# Side-chain changes in a nanobody designed against a Chlorobiales monooxygenase

The target was an antibiotic biosynthesis monooxygenase from Chlorobiales.

Target sequence: MIIRLVKMSFQPQESTRFLSLYKQVHPKILSFPGCVSVELLHEVHDEHAYTTYSLWQNNDALEAYRQSDFFKATWTEVRKMLRSKTLAISYRKVEI

Starting nanobody, numbered sequentially rather than by an antibody scheme: QVQLVESGGGLVQAGGSLRLSCAASGSTSDILRMGWYRQAPGKQRELVAAIRSDGAIFYADSVKGRFTLSRDNAKNTVYLQMNSLKPEDTAVYYCNVIADSQYWGQGTQVTVSS

Structure prediction before any mutation:
């Protein structure tokens, strides 16, 4: 199980446009092989910062999604809405 | 809007078989994926098996070789054939459909006695 967090900081005027785009693409992301769940988190102290929280069966499933034409097209649009560089990190849950 | 009708759960002895069914109706022209999740008491919900509209099938490692997912495209129905059932397969099984949104069935109990 791979946990993927992508923090995005948006230009103030673009936040609503991003939310509309996310609503359209969410089911398509979720439909990819090995995608377990996808959620959007709103940062408590930054009105224009959002994080996608996604779970993937394994790294190969996540990388297949990231290399897809669908991902590349979506990211081309999202990139235009950002005010700063994203932070994207993958994790494994520590079982202790 | 999509409506889901689940059936086929119940009580079975270890080593037995069950077949779950989920029929989707309503706005079904844009179904992207159909499948099954399960949740045991005190555990997180897990993806068990799913089939994409392009025919790609996913199975959780814990069920590979024992469970078979199939789809009747004409009826927008998926079937989960569960063979060689173990007590650890005991859970509520939820039909899941991805289309314009995510849709969930009400859940059906599967109980595997030792």
């Amino acid at each position: 199980m791979i946990i993927r967090l992508v923090k995005m900081s948006f230009q103030p005027q673009e936040s609503t446009r991003f939310l509309s785009l996310y609503k359209q693409v969410h089911p398509k992301i979720l439909s990819f092989p090995g995608c377990v769940s996808v959620e959007l988190l709103h940062e408590v102290h930054d009105e224009h910062a959002y994080t996608t929280y996604s779970l993937w069966q394994n790294n190969d499933a996540l990388e297949a999604y990231r290399q897809s034409d669908f991902f590349k097209a979506t990211w081309t649009e999202v990139r235009k809405m950002l005010r700063s560089k994203t932070l994207a990190i993958s994790y494994r849950k520590v079982e202790i | 809007q999509v409506q889901l009708v689940e059936s086929g759960g119940g009580l079975v002895q270890a080593g037995g078989s069950l077949r779950l069914s989920c029929a989707a109706s309503g706005s079904t022209s844009d179904i992207l994926r159909m499948g099954w999740y399960r949740q045991a008491p005190g555990k997180q919900r897990e993806l068990v098996a799913a089939i994409r509209s392009d025919g790609a099938i996913f199975y959780a490692d814990s069920v590979k070789g024992r469970f078979t997912l199939s789809r009747d495209n004409a009826k927008n129905t998926v079937y989960l054939q569960m063979n060689s059932l173990k007590p650890e397969d005991t859970a509520v099984y939820y039909c899941n459909v991805i289309a314009d949104s995510q849709y969930w069935g009400q859940g059906t109990q599967v109980t595997v006695s030792s």

All structures and effects described here were computed, and none was measured.

## 1. Phe58, Asp100 and Ser101

The first mutant changed the binder's phenylalanine 58 to isoleucine, aspartate 100 to asparagine and serine 101 to glycine. Phe58, in CDR2, had rested against target Gly34 and Gln57, while the two CDR3 residues grazed target Pro27.

The mutant came out far behind the starting design in the prediction, with no reliable binding arrangement. Losing the broad aromatic ring was a plausible cause, although the changes were not separated.

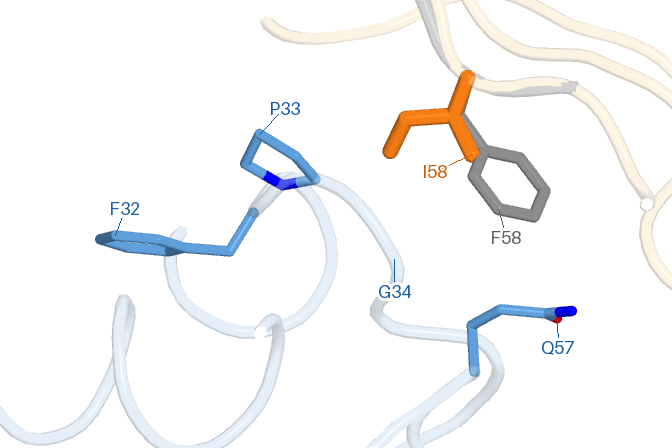
Phenylalanine 58 to isoleucine, overlaid on the earlier pose near target Gly34 and Gln57, with the old side chain gray, the new one orange and target residues blue. Throughout, dashed lines are the polar contacts of just the one model drawn; the description keeps to bonds found in a majority of the models.

## 2. Arg52 and Ala56

In CDR2, arginine 52 was changed to tyrosine and alanine 56 to serine. Arg52 had hydrogen-bonded to the backbone of target Ser31 and lain against Pro33. Ala56 had no consistent contact.

Predicted affinity increased, and this mutant became the baseline. Tyr52 lay along target Ser31, Phe32, Pro33 and Gly34 and hydrogen-bonded to the Cys35 backbone, while Ser56 only brushed Pro33. The binder shifted, bringing its Asp54 onto target Pro33 and its Phe58 onto target Val36, but losing some CDR1 contacts. A flat ring with a hydroxyl probably suited this loop, which offers both a packing surface and backbone partners.

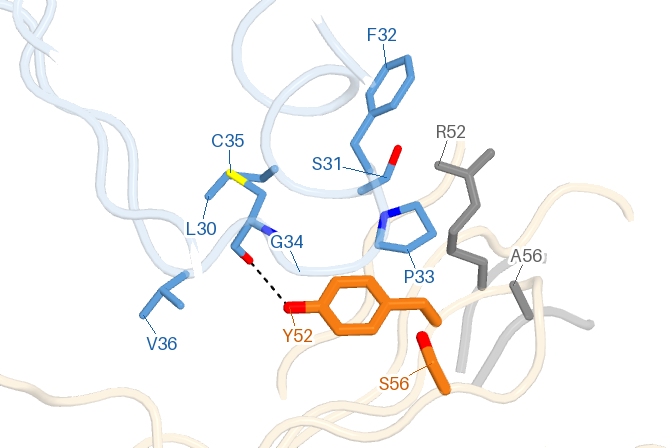
Arginine 52 to tyrosine and alanine 56 to serine, beside target Leu30 through Val36.

## 3. Tyr52, Asp54 and Phe58

Three CDR2 changes were combined: tyrosine 52 to serine, aspartate 54 to isoleucine and phenylalanine 58 to arginine. The original residues had touched target Ser31 through Cys35, Pro33, and Val36 and Gln57, respectively.

Predicted affinity was far lower, and no dependable complex emerged. Removing both rings probably took away much of the surface that CDR2 laid against the target.

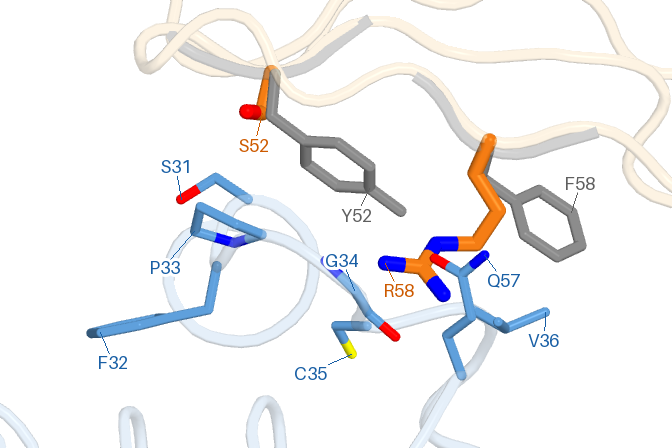
Tyrosine 52 to serine and phenylalanine 58 to arginine, overlaid on the earlier pose near target Ser31 through Val36 and Gln57.

## 4. Arg33 and Asp54

This mutant changed arginine 33 to lysine in CDR1 and aspartate 54 to valine in CDR2. Arg33 had hydrogen-bonded to the backbone of target Leu30, and Asp54 had sat against target Pro33.

It was predicted to bind more weakly than the baseline. Lys33 only skimmed target Leu30 and Cys35, and Val54 made no lasting contact. The binder moved, gaining contacts through its Tyr37 and Gln102 but losing the hydrogen bond from Tyr52. Lysine kept the charge, but may have lacked the reach and multiple hydrogen-bond donors of arginine.

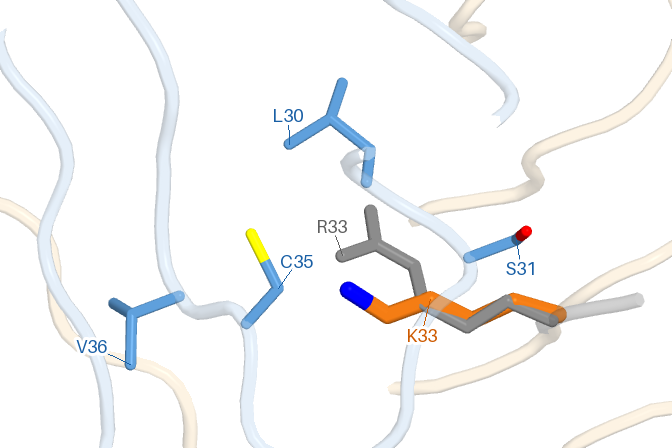
Arginine 33 to lysine, near target Leu30, Ser31, Cys35 and Val36.

## 5. Ser56, Ser101 and Gln102

Serine 56 was changed to tyrosine, serine 101 to isoleucine and glutamine 102 to leucine. All three had made only light contact: Ser56 with target Pro33, Ser101 with target Pro27, and Gln102 with target His26, Pro27 and Leu30.

Predicted affinity decreased sharply. Tyr56 settled against target Pro33 and Gly34, Leu102 pressed on target Pro27 and Leu30, and Ile101 stayed peripheral. The binder's Tyr52 lost contact with target Gly34, but the contacts did not explain so large a decline.

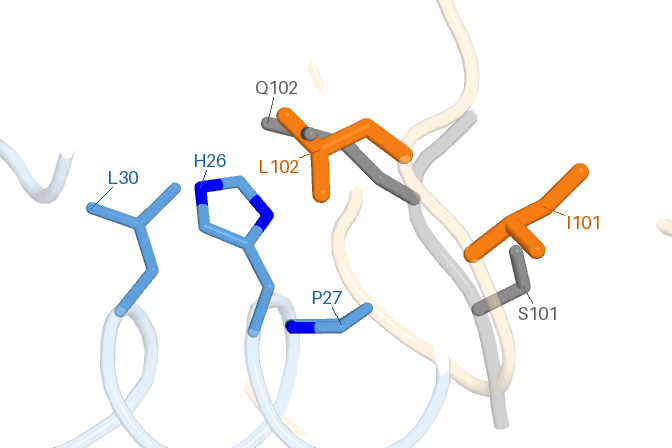
Glutamine 102 to leucine and serine 101 to isoleucine, near target His26, Pro27 and Leu30.

## 6. Tyr52, Ser56 and Gln102

The changes were tyrosine 52 to arginine, serine 56 to threonine and glutamine 102 to glutamate. Tyr52 had spanned target Ser31 through Cys35, Ser56 had brushed target Pro33, and Gln102 had grazed the target helix around Pro27.

The mutant came out behind in the prediction. Arg52 returned to the Ser31 backbone and Pro33 of the target, Thr56 stayed marginal, and Glu102 leaned on target Leu30. The starting CDR1 contacts reappeared, while binder Asp54 and Phe58 lost the contacts gained in mutant 2. This reversal suggested that residue 52 set the binder's position.

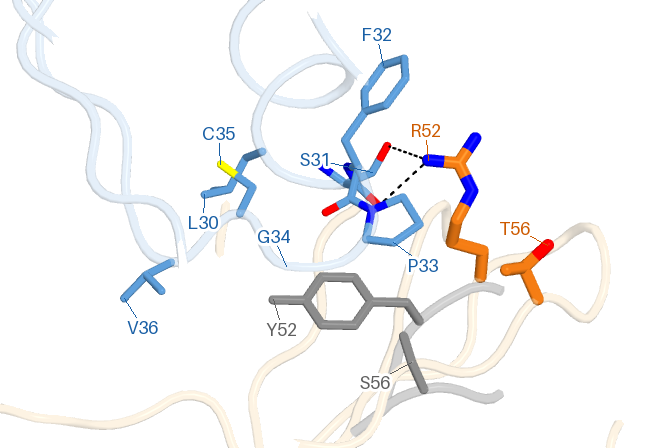
Tyrosine 52 to arginine and serine 56 to threonine, beside target Leu30 through Val36.

## 7. Tyr52 and Asp54

Here tyrosine 52 was changed to lysine and aspartate 54 to methionine. Both had touched target Pro33, and Tyr52 had also bonded to the target's Cys35 backbone.

Predicted affinity was much lower, and the binder could not be placed with confidence. Two flexible chains were probably poor substitutes for a rigid ring and its short polar neighbour.

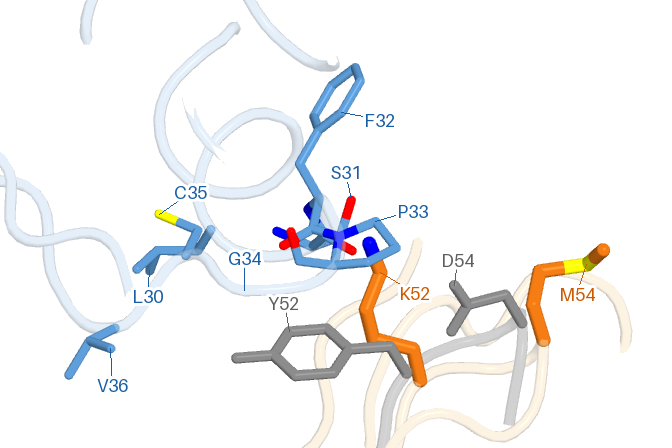
Tyrosine 52 to lysine and aspartate 54 to methionine, overlaid on the earlier pose beside target Leu30 through Val36.

## 8. Leu32 and Tyr52

This mutant changed leucine 32 to isoleucine and tyrosine 52 to tryptophan. Leu32, in CDR1, had rested on target Ser31, where the contacts of Tyr52 with target Ser31 through Cys35 began.

It was predicted to bind far more weakly, with no trustworthy pose. Tryptophan is aromatic but bulkier and lacks the hydroxyl, so it may have fitted the loop poorly. The altered branching of Ile32 could also have contributed.

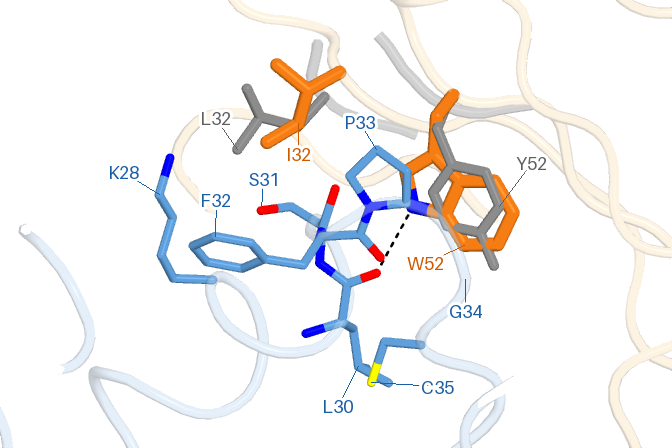
Tyrosine 52 to tryptophan and leucine 32 to isoleucine, near target Lys28 and Leu30 through Cys35.

## 9. Ile98 and Ala99

In CDR3, isoleucine 98 was changed to proline and alanine 99 to isoleucine. Ile98 had lain against Pro27, Leu30 and Ser31 of the target helix, and Ala99 had no regular partner.

Predicted affinity was higher, and both changes entered the baseline. Pro98 kept the contacts with target Pro27 and Leu30, and its backbone hydrogen-bonded to target Ser31, which binder Tyr52 no longer packed against. Ile99 lightly touched target Pro27 and Lys28. Proline may have held CDR3 in a shape suited to the helix, although its effect was not isolated.

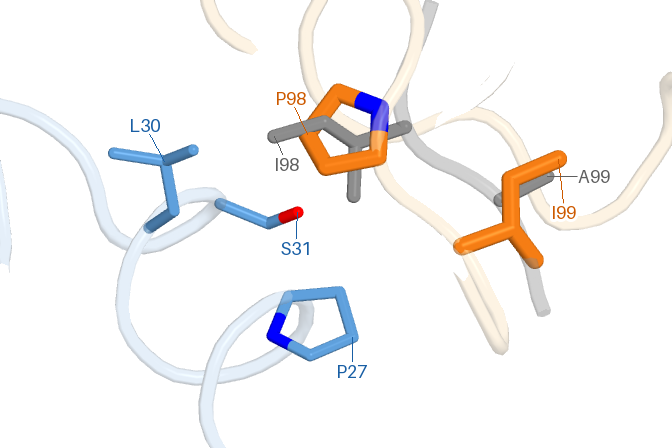
Isoleucine 98 to proline and alanine 99 to isoleucine, near target Pro27, Leu30 and Ser31.

## 10. Asp54, Phe58 and Asp100

The changes were aspartate 54 to glycine, phenylalanine 58 to isoleucine and aspartate 100 to glycine. Asp54 had met target Pro33, Phe58 had covered target Met1, Val36 and Gln57, and Asp100 had skimmed target Pro27.

Predicted affinity decreased steeply, and the binding geometry became uncertain. As in mutant 1, isoleucine may have been too compact to replace the ring, and the glycines may have loosened their loops.

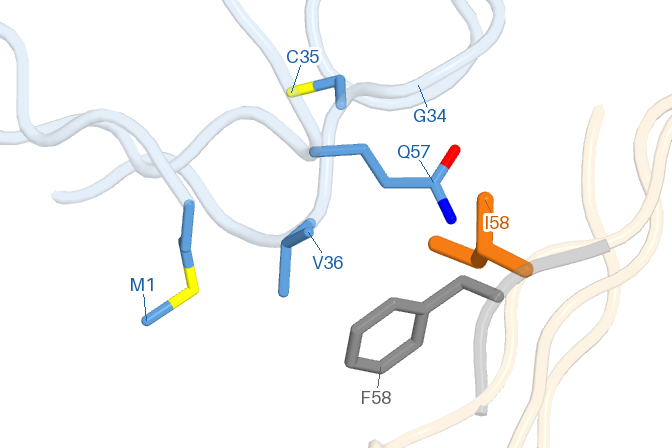
Phenylalanine 58 to isoleucine, near target Met1, Val36 and Gln57.

## 11. Ile57, Ser101 and Gln102

Isoleucine 57 was changed to threonine, serine 101 to arginine and glutamine 102 to glutamate. Each had made only glancing contact: Ile57 with target Gln57, Ser101 with target Pro27, and Gln102 with target His26 and Leu30.

The mutant was predicted to bind more tightly and became the baseline. The backbone of Thr57 hydrogen-bonded to target Gln57, Glu102 packed against target His26 and Leu30, and Arg101 remained peripheral. The new bond and closer helix contact were plausible causes. Glu102 had also appeared in mutant 6, so it did not guarantee a gain.

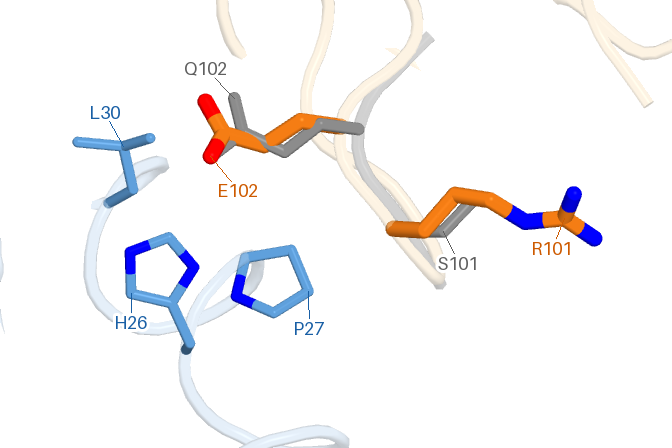
Glutamine 102 to glutamate and serine 101 to arginine, near target His26, Pro27 and Leu30.

## 12. Leu32 and Pro98

This mutant changed leucine 32 to glutamine and proline 98 to leucine. Leu32 had touched target Ser31, while Pro98 had bonded to that serine through its backbone and rested on target Pro27 and Leu30.

It came out far behind in the prediction. Gln32 still met Ser31 and Leu98 touched all three helix residues, but the backbone bond disappeared, as did the contact between binder Arg33 and target Ser31. Loop shape may therefore have mattered more than nonpolar bulk at position 98.

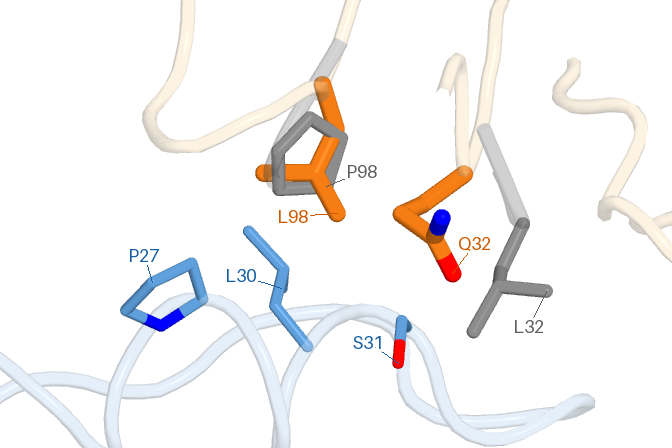
Proline 98 to leucine and leucine 32 to glutamine, near target Pro27, Leu30 and Ser31.

## 13. Thr28 and Asp30

In CDR1, threonine 28 was changed to isoleucine and aspartate 30 to asparagine. Neither had touched the target consistently.

Predicted affinity was essentially unchanged, and the baseline was retained. Both new residues also stayed off the interface, which probably explained the tolerance. Binder Arg33 gained a hydrogen bond to the target's Cys35 backbone while binder Pro98 lost its bond to target Ser31, so that bond alone did not appear decisive.

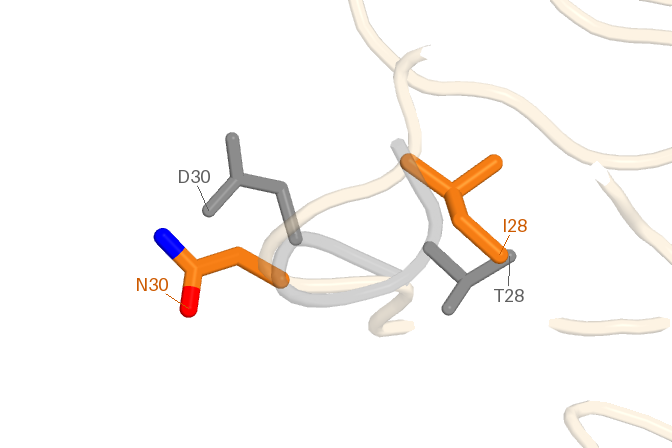
Threonine 28 to isoleucine and aspartate 30 to asparagine, with no target residue close enough to draw.

## 14. Tyr52 and Thr57

The changes were tyrosine 52 to arginine and threonine 57 to tyrosine. Tyr52 had covered target Phe32 through Cys35, and the Thr57 backbone had bonded to target Gln57.

Predicted affinity was far lower. Tyr57 preserved the backbone bond, and Arg52 touched target Pro33 and bonded to the backbone of target Leu30, Ser31 and Phe32. However, binder Leu32 and Arg33 came away from target Ser31, and binder Asp54 from target Pro33. The added hydrogen bonds apparently did not compensate for the lost packing.

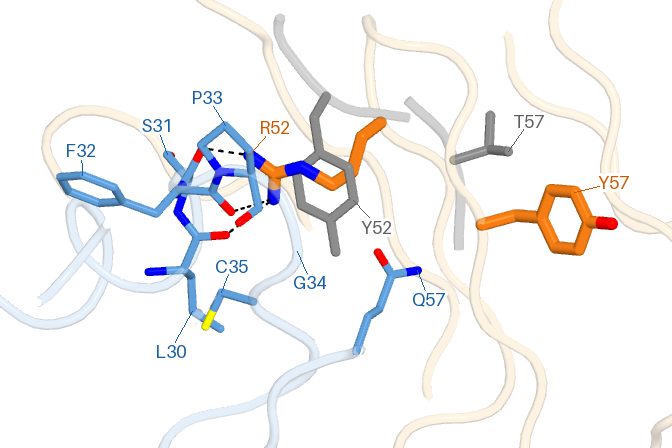
Tyrosine 52 to arginine and threonine 57 to tyrosine, near target Leu30 through Cys35 and Gln57.

## 15. Thr57, Phe58 and Pro98

Threonine 57 was changed to tyrosine, phenylalanine 58 to valine and proline 98 to lysine. Thr57 and Phe58 had met target Gln57, Phe58 had also reached target Met1 and Val36, and Pro98 had sat on the target helix.

The mutant was predicted to bind much more weakly and had no credible pose. A smaller residue at 58 and a flexible, charged one at 98 probably disturbed both sides of the interface.

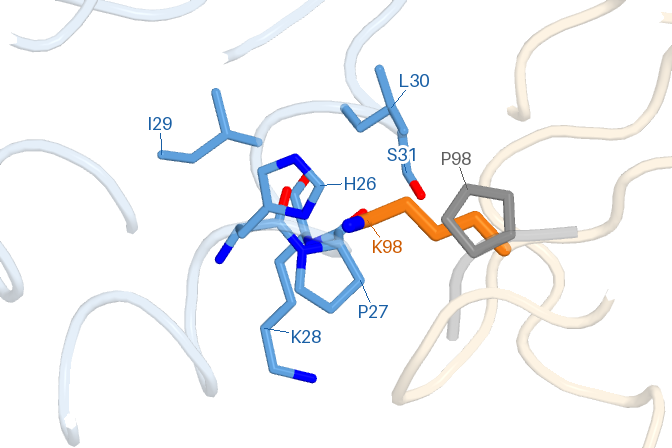
Proline 98 to lysine, overlaid on the earlier pose beside target His26 through Ser31.

## 16. Tyr52, Asp54 and Phe58

This mutant changed tyrosine 52 to glutamine, aspartate 54 to isoleucine and phenylalanine 58 to threonine. Together, the old residues had covered target Phe32 through Val36, Met1 and Gln57.

Predicted affinity decreased greatly, and no reliable complex was obtained. As in mutant 3, polar side chains seemed unable to replace the two rings.

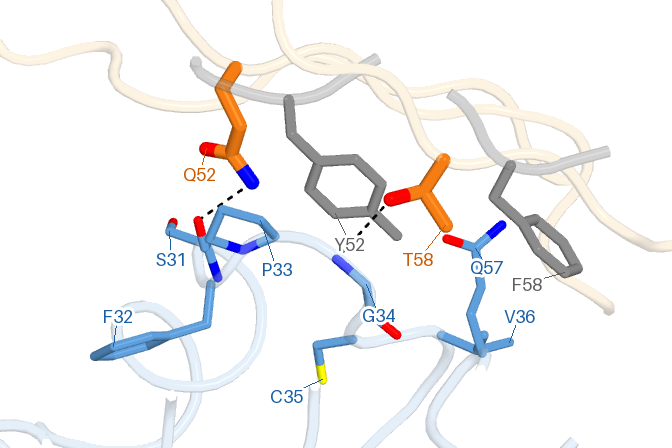
Tyrosine 52 to glutamine and phenylalanine 58 to threonine, overlaid on the earlier pose near target Ser31 through Val36 and Gln57.

## Resulting design and target preferences

The best design was mutant 11, which carried Tyr52, Ser56, Thr57, Pro98, Ile99, Arg101 and Glu102. It had a confidently modelled interface and came out far ahead of the starting design in the prediction.

Final sequence: QVQLVESGGGLVQAGGSLRLSCAASGSTSDILRMGWYRQAPGKQRELVAAIYSDGSTFYADSVKGRFTLSRDNAKNTVYLQMNSLKPEDTAVYYCNVPIDREYWGQGTQVTVSS

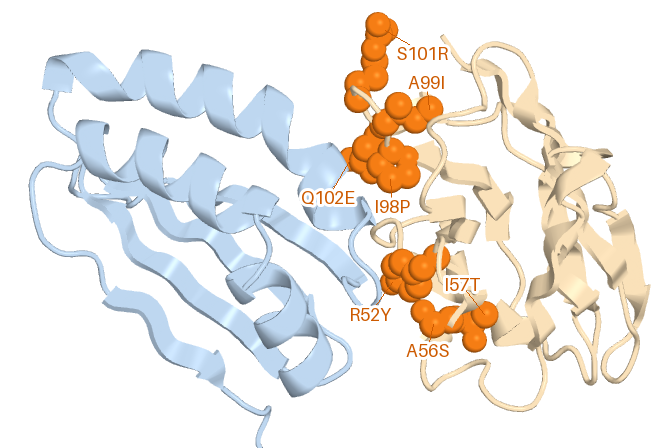
The final complex, with the target pale blue, the binder pale orange and the changed side chains as orange spheres.

Against the target's loop from Phe32 to Cys35 and the adjoining Val36, the predictions favored two binder rings: Tyr52, for packing and a hydrogen bond to the backbone, and Phe58, which also reached target Met1 and Gln57. Binder Asp54 sat beside target Pro33, and the Thr57 backbone bonded to target Gln57. Against the target helix from His26 to Ser31, they favored a compact, rigid Pro98 and a polar Glu102, with binder Leu32 on target Ser31 and binder Arg33 bridging the helix and the target's Val36 backbone.

The predictions disfavored replacing Tyr52, even with tryptophan, or replacing Phe58, Asp54, Arg33, Leu32 or Pro98. Adding hydrophobic bulk at binder positions 56, 101 and 102 together was also unfavorable, whereas positions 28 and 30 tolerated change. Because every mutant combined changes, these preferences for individual positions remain inferences.